Side-chain swaps in a minibinder for acetylxylan esterase 2

The starting design is a helical minibinder of 93 residues, modelled with its first helix lying across surface loops and helices of acetylxylan esterase 2 from Diaporthe. All structures and binding effects described here are predicted by computation, and none has been measured.

Target sequence: MRPVALVLAAAGLTAAQTSSNCTDGLYMIVARATGEKPGTGRVGVVANNVSAAIPNSIIEPIVYPATFANYTVSEGDGVTAMTAAIKDRVAACPEGKIALLGYSQGAQVSADTLCGRDDGTGTAFSDTPELGAEYEQNIVAVIMFGDPSHSVNASFNQGNSTRNGIFARNNVTACEPYTNKMRSWCDANDLYCDSGNSSRVHGSYFNNTAYLADASSFIVSQFNQVDAGAKNDNSSSNSTDTSTSSGDSFTAGMGRFQVLSAAFGTACGSLLFLLL

Starting binder sequence: SEEEERQEKIDRIKALLFRVNYKLVKKRPETGATLEETNLFFDFIMKMVRSGEFDPDETIELLEKMLKMDLKELAKVFKKAIKAIKKYIKENE

Structure prediction before any mutation:
């Protein structure tokens, strides 16, 4: 009957309205590292691999400064941008599946967006709330490389790091809603995520084909698992970690500090040495 | 290579500066350090190391010692360094 068919078409139109900006693929929000050009940065290689594996996926790089200077402000701007991207996507696509991908500063942005960050009044990295429970179902995967906020006891850690990052998260419990959806790669001696001495290790993740495959496979698996059941497997610590980046300690001798103090003569940060 | 080794040391100095600055501002009630002061310290040390006016090995040694200082000593050292840096910049503009 034509009126019944029209009613069904109207119901179909309502569903189509909610899906008109909605893909049945994965929406990937990507946070680049400090100093990388606007765009996805090096972590974008994982997003590209996932997009090739999941049809109709979208890659959205966040727009934020990604600077060394005023790092806490830049990182905070990144969190604001990523939060807005998540909220806008869920508002347009309530059933949409989202993954977060971050490298270096962008990895900290991703962790702070989900877990919040508040080191205390008047400190760096304060006043960032947790994302909020209403977005949990939409976040299916989070991958991070070289996260300065890396904490050694987090259940989602990958790689061979044994030390906290330089900005280690002191409240990993706030991440609990997402721990089965997160993977964070940090290798020993990484300058930032391992508080180490090697910028080469920090730059090496995207030359590690096993890490790239593991990250891509994890995202694809999480995307496919959401509809099959809520069960998540955290036993995937069987990475083929062949990290060749050895920790190299540049332990400078202490005696030169006294020479610097003598050269400074008049004050710590002596103008005789520092200025002359 | 020699250039690669120098760049590694510069990168280490950058990371050590982040660590020193974070220690200062994380305990700001005790140290009195501001984000503006820590940004000035970062920018100045990086500029002087990149220009060759500060030796990278000596700079690494200084920053590592600062990380090991107790907060009271660190705050004193930092405030003196900031005053010296501001004076240097003003006199060399």
């Amino acid at each position: 009957m034509r009126p019944v068919a029209l009613v069904l078409a109207a119901a179909g139109l309502t569903a189509a309205q909610t899906s008109s900006n909605c893909t049945d693929g994965l929406y990937m929000i990507v946070a680049r590292a400090t100093g990388e050009k606007p765009g996805t940065g090096r972590v974008g290689v994982v997003a590209n691999n996932v997009s090739a594996a999941i049809p109709n996926s979208i890659i959205e790089p966040i727009v934020y400064p990604a600077t060394f200077a005023n790092y806490t402000v830049s990182e905070g701007d990144g969190v604001t941008a990523m939060t807005a991207a998540i909220k806008d996507r869920v508002a347009a696509c309530p059933e949409g599946k989202i993954a977060l991908l971050g490298y270096s500063q962008g990895a900290q942005v991703s962790a702070d967006t989900l877990c919040g960050r508040d080191d205390g009044t008047g400190t760096a990295f304060s006043d960032t709330p947790e994302l909020g429970a209403e977005y949990e179902q939409n976040i299916v995967a989070v991958i991070m490389f070289g996260d300065p906020s890396h904490s050694v006891n987090a259940s989602f850690n990958q790689g061979n790091s044994t030390r906290n990052g330089i900005f280690a998260r002191n409240n990993v419990t706030a991440c609990e809603p997402y721990t089965n959806k997160m993977r964070s790669w940090c290798d020993a001696n990484d300058l930032y995520c391992d508080s180490g001495n090697s910028s080469r290790v920090h730059g090496s993740y995207f030359n590690n084909t096993a890490y790239l495959a593991d990250a891509s496979s994890f995202i694809v698996s999480q995307f496919n698992q959401v509809d099959a059941g809520a069960k998540n497997d955290n036993s995937s610590s069987n990475s083929t970690d062949t990290s060749t980046s050895s920790g190299d300690s540049f332990t400078a001798g202490m005696g030169r500090f006294q020479v610097l103090s003598a050269a400074f003569g008049t004050a710590c940060g002596s103008l005789l040495f520092l200025l002359l | 290579s020699e250039e690669e080794e120098r760049q590694e040391k510069i990168d280490r100095i950058k990371a050590l500066l982040f660590r020193v600055n974070y220690k200062l501002v994380k305990k700001r009630p005790e140290t009195g350090a501001t984000l503006e002061e820590t940004n000035l310290f970062f920018d100045f040390i990086m500029k002087m190391v990149r220009s060759g006016e500060f030796d990278p090995d000596e700079t690494i040694e200084l920053l590592e010692k600062m990380l090991k200082m107790d907060l009271k000593e660190l705050a004193k050292v930092f405030k003196k360094a900031i005053k010296a840096i501001k004076k240097y910049i003003k006199e060399n503009e």

Early in helix 1, binder Glu8 and Asp11 hydrogen-bond to target Ser199, and Glu8 forms a salt bridge with target Arg200. Further along, binder Phe18 sits among target Phe68, Tyr71, Ile166, Phe167 and Tyr192, while binder Tyr22 hydrogen-bonds to target Arg117 and Asp119. Helix 2 reaches target Asn70 through binder Asn39, and helix 3 and the loop before it meet the target's C-terminal region.

Each step makes one or more swaps in the template, meaning the best binder so far, and is judged against it.

1. What does Pro29→Lys do in the loop after helix 1? Predicted affinity is about the same, and the template stays. Neither proline nor lysine holds a lasting contact with the target. The binder shifts, bringing its Arg28 against target Gly122 and its Leu62 and Val77 against target Leu275, but these additions yield no net gain.

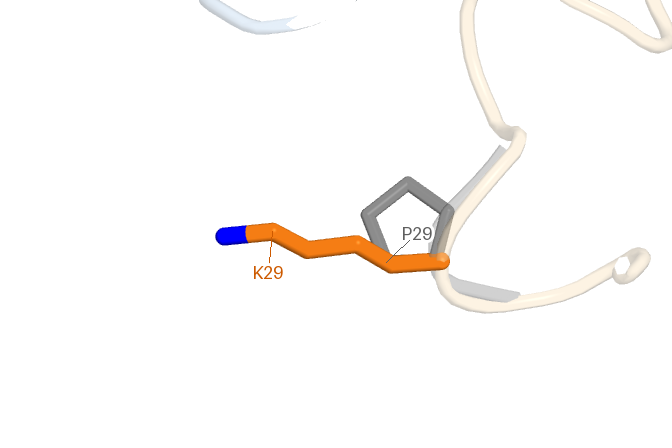
Pro29→Lys, with the old binder laid onto the new pose, the old side chain gray and the new one orange; target residues, blue in the close-ups, are too distant to appear here. Each close-up shows one of several predicted models, with close polar atoms joined by dashes; the text follows the consensus of the predictions, so the two can differ.

2. How does Arg12→Ser + Tyr22→Met, both in helix 1, fare? The pair is strongly disfavored by the calculation and is dropped. In the template, Arg12 rests against target Asn197, while Tyr22 hydrogen-bonds to target Arg117 and Asp119 and lies against target Ala124, Phe125 and Phe167. The variant cannot be placed reliably, so its contacts are unknown. Losing tyrosine's hydroxyl and ring is a plausible cause, though the loss of arginine may also contribute.

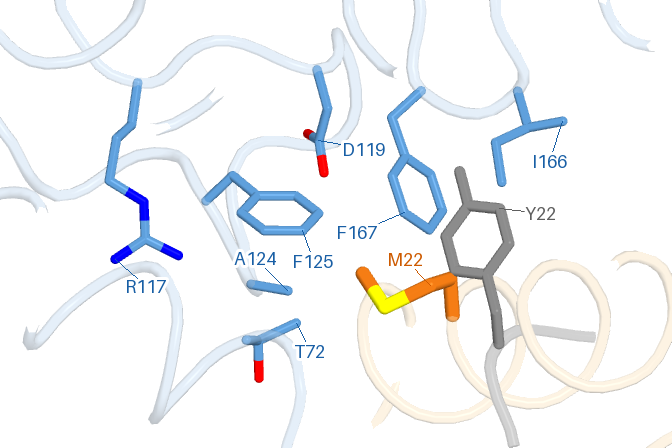
Tyr22→Met, with target residues including Arg117, Asp119, Ala124, Phe125 and Phe167.

3. What follows from Val25→Leu, late in helix 1? Computed binding goes up, and this variant becomes the template. Valine only grazes target Gly122, Thr123 and Ala124, whereas leucine settles against Ala124. Its extra reach probably closes a gap to this target loop. The gain comes despite a shift in pose that costs binder Glu8 its hydrogen bond to the backbone of target Ser199.

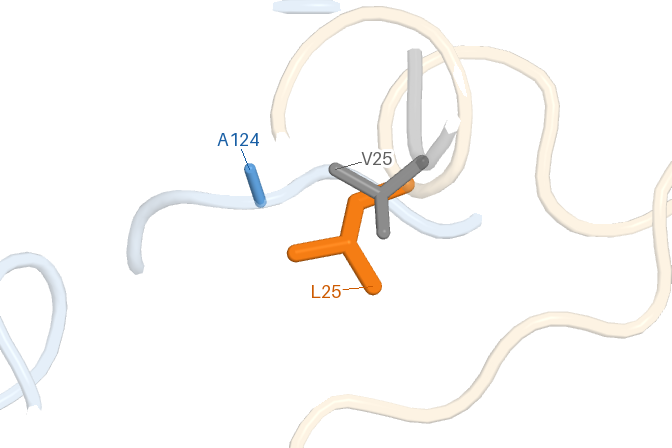
Val25→Leu beside target Ala124.

4. What is the effect of Asp11→Thr in helix 1? Predicted affinity decreases sharply, so Asp11 stays. Both side chains touch target Ser199, but only aspartate hydrogen-bonds to it, suggesting that the carboxylate matters. The pose also moves, and binder Arg12 leaves target Asn197, which may add to the cost. A new hydrogen bond from binder Lys26 to target Asn170 and contact between binder Phe54 and target Cys268 do not compensate.

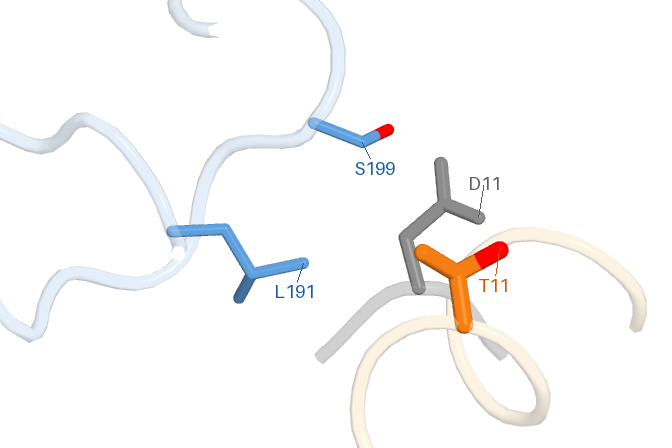
Asp11→Thr with target Leu191 and Ser199.

5. Does Phe54→Met, in the loop after helix 2, change anything? Computed binding holds roughly level, leaving the template as it is. Phenylalanine lies against target Leu271 and Leu275, and methionine meets target Leu272 instead. As the binder shifts, its Arg28 hydrogen-bonds to the backbone of target Thr123 and its Met48 reaches target Cys268. The leucine-rich surface seems to accept either nonpolar side chain.

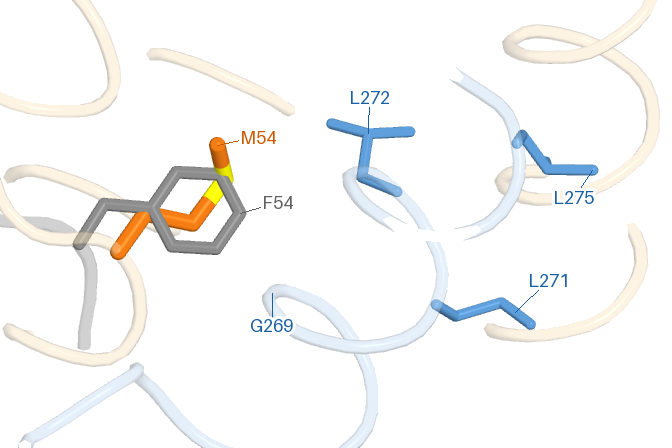
Phe54→Met with target Gly269, Leu271, Leu272 and Leu275.

6. What happens with Glu4→Tyr + Lys26→Thr, at opposite ends of helix 1? The pair comes out behind in the prediction and is set aside. Tyr4 hydrogen-bonds to and leans on target Arg200, which Glu4 only brushed. Position 26 stays at the fringe of the target's Asp119 loop, and the shifted pose brings binder Phe54 to target Cys268. These contacts do not explain the decline. One possibility is lost electrostatic attraction, since each swap removes a charge near an opposite one on the target.

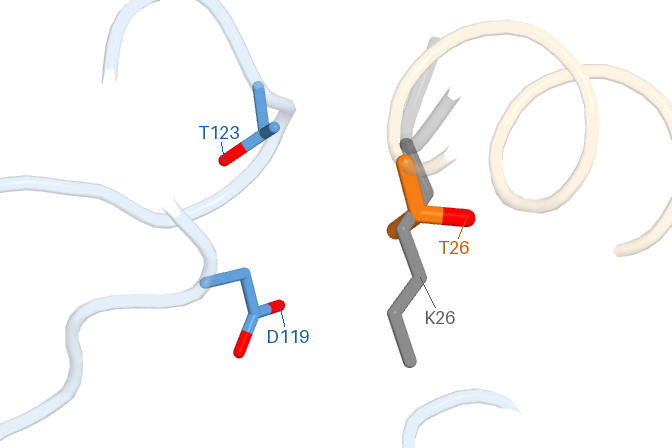
Lys26→Thr with target Asp119 and Thr123.

7. How does Phe42→Gln in helix 2 compare? It is predicted to bind better and joins Leu25 in the template. Phenylalanine simply rests against target Phe68. Glutamine keeps that contact and adds a hydrogen bond to the same residue's backbone, which a phenyl ring cannot supply. This bond likely helps, as may the new contact between binder Met46 and target Phe68 in the adjusted pose.

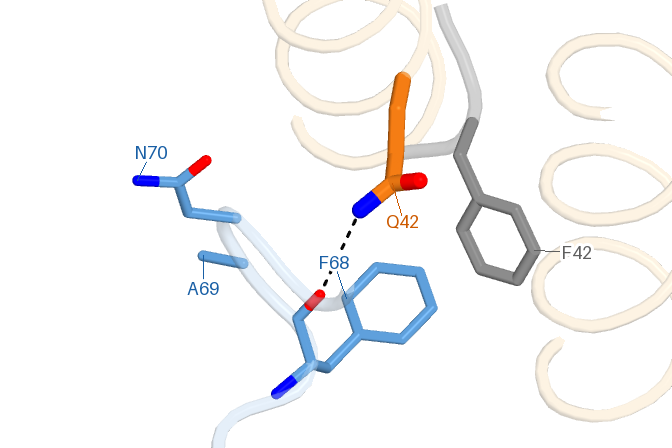
Phe42→Gln with target Phe68, Ala69 and Asn70.

8. What does Met66→Ala do in helix 3? The calculation shows no clear preference, and methionine is retained. Although the pose moves, neither residue engages the target consistently, which probably explains why shortening the side chain matters so little.

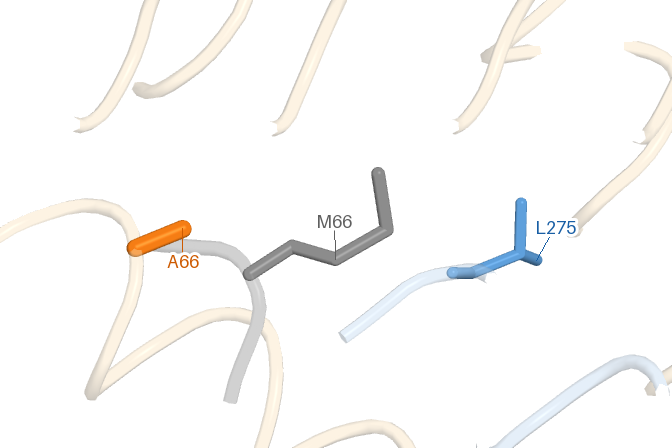
Met66→Ala with target Leu275.

9. What comes of Glu37→Asp in helix 2? Predicted affinity is essentially unchanged, and the template stands. The swap keeps the negative charge on a shorter side chain, and neither version has a stable partner on the target.

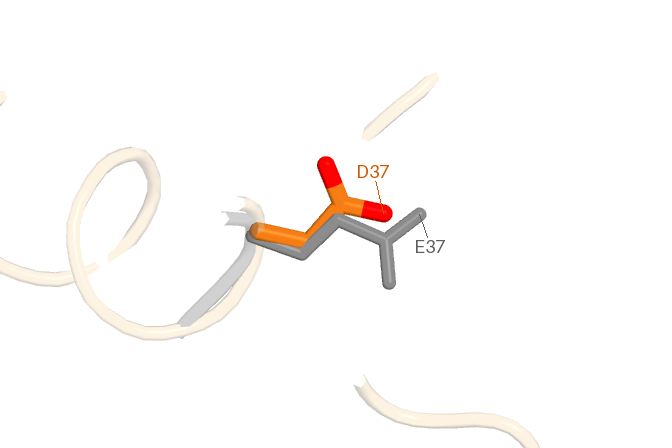
Glu37→Asp, with no target residue near enough to be drawn.

10. How does Leu62→Phe in helix 3 fare? It comes out about even in the prediction and is not carried forward. Leucine contacts target Leu272 and Leu275; after a shift, phenylalanine contacts target Leu272 and Leu276. The larger ring appears to trade one hydrophobic fit for a comparable one.

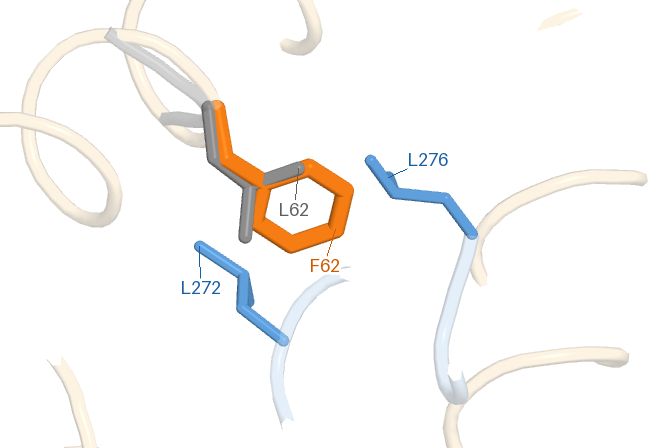
Leu62→Phe with target Leu272 and Leu276, the old binder laid onto the new pose.

11. What is the effect of Glu2→Gly + Glu61→Trp, in helices 1 and 3? Computed binding stays about where it was, so neither swap is kept. Position 2 has no regular contact before or after. Glu61 also has none in this template, while Trp61 lies against target Leu272 in a shifted pose. Extra nonpolar contact here brings no evident benefit, at least alongside Gly2.

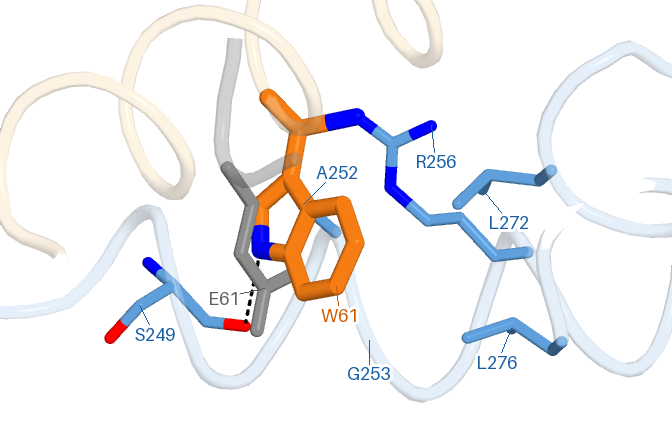
Glu61→Trp, with target residues including Arg256, Leu272 and Leu276.

12. What happens with Phe18→Leu + Asp43→Glu, in helices 1 and 2? Predicted affinity increases, and both swaps enter the template. Leu18 keeps contact with target Phe68 and Tyr71 but gives up target Ile166, Phe167 and Tyr192. The longer Glu43 rests against target Ala69, which Asp43 scarcely reached. With the change in pose, binder Asn39 moves its hydrogen bond to the backbone of target Asn70, and binder Ala81 meets target Leu275. A smaller residue at 18 may let the binder seat more comfortably, or glutamate's reach may help; this step cannot separate the two.

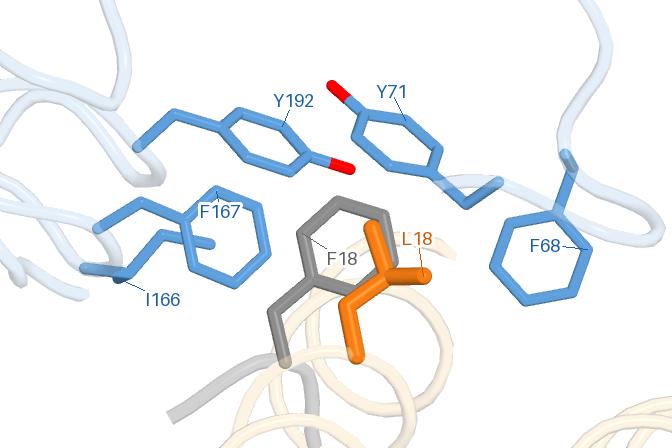
Phe18→Leu with target Phe68, Tyr71, Ile166, Phe167 and Tyr192.

13. Does Lys26→Leu, late in helix 1, change anything? The variant is predicted to bind about as well, and lysine stays. Lysine skims the target's Asp119 loop and Asn170, whereas leucine sits against target Asp119. Meanwhile the pose shifts and binder Pro29 loses contact with target Thr121, perhaps offsetting any gain. The positive charge thus seems dispensable, so its removal alone is unlikely to explain step 6.

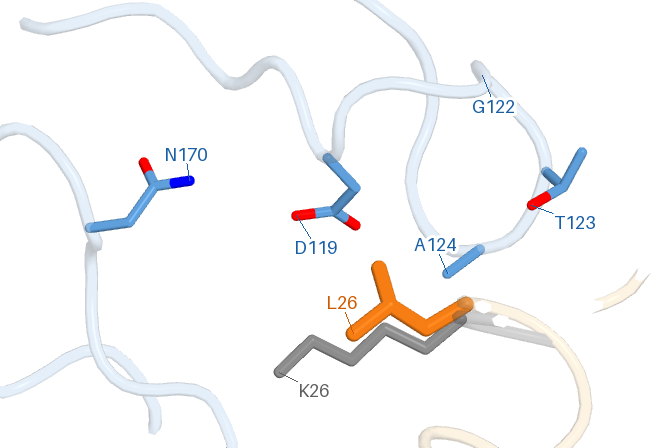
Lys26→Leu with target Asp119, Gly122, Thr123, Ala124 and Asn170.

14. What follows from Met46→Trp in helix 2? The calculation rates the two about equally, and the template is kept. The pose adjusts, but both side chains lie against target Phe68. Methionine apparently supplies as much useful nonpolar surface here as the bulkier indole ring.

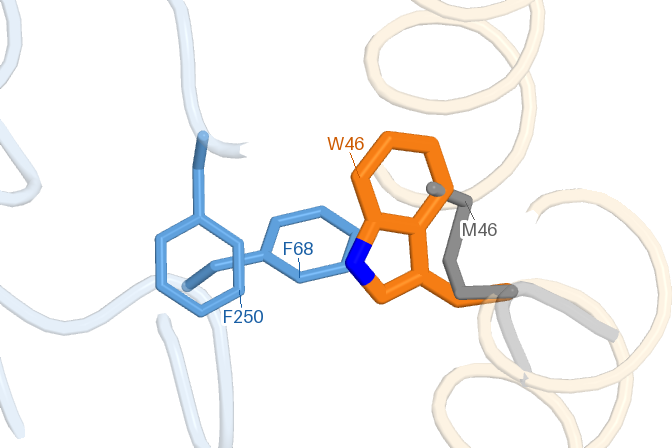
Met46→Trp with target Phe68 and Phe250, the old binder laid onto the new pose.

15. How does Pro29→Asn, in the loop after helix 1, compare? Predicted affinity hardly moves, and proline remains. In this template proline rests on target Thr121, while asparagine, in a shifted pose, only brushes target Thr121 and Gly122. Together with step 1, this suggests that the position contributes little.

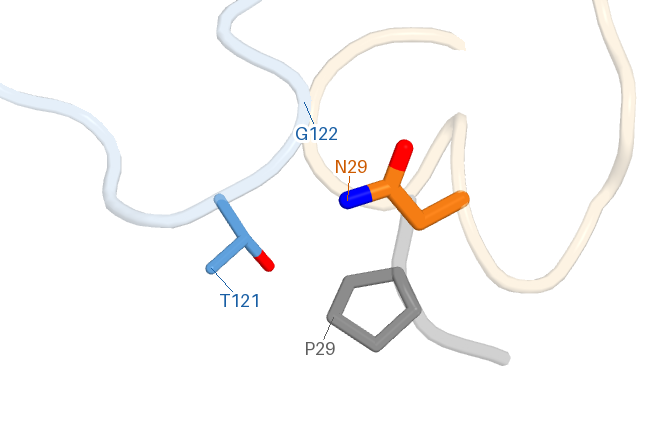
Pro29→Asn with target Thr121 and Gly122.

The best design overall is the template from step 12, carrying Phe18→Leu + Val25→Leu + Phe42→Gln + Asp43→Glu. It is predicted to bind far better than the starting design, and its interface is modelled with confidence.

Final binder sequence: SEEEERQEKIDRIKALLLRVNYKLLKKRPETGATLEETNLFQEFIMKMVRSGEFDPDETIELLEKMLKMDLKELAKVFKKAIKAIKKYIKENE

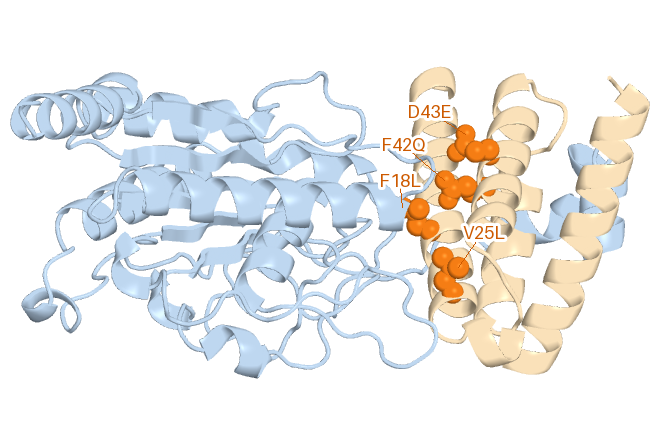
The whole final complex, with the target pale blue, the binder pale orange and the side chains that differ from the start as orange spheres.

Against this target, the predictions favor an interface carried by helices 1 and 2. On helix 1, they favor aspartate at 11 to hydrogen-bond with target Ser199 and leucine at 25 to reach target Ala124. Tyrosine at 22 also appears worth keeping, with its hydroxyl near target Arg117 and Asp119 and its ring against target Phe125 and Phe167. On helix 2, they favor glutamine at 42, which both touches target Phe68 and bonds to its backbone. Leucine at 18, facing target Phe68 and Tyr71, and glutamate at 43, facing target Ala69, are favored as a pair.

The calculations argue against threonine at 11, serine at 12 combined with methionine at 22, and, less strongly, tyrosine at 4 combined with threonine at 26. They are indifferent to the swaps tried at binder positions 29, 37 and 66. Either nonpolar residue tried serves at 46, 54 and 62, where extra bulk earns no predicted gain.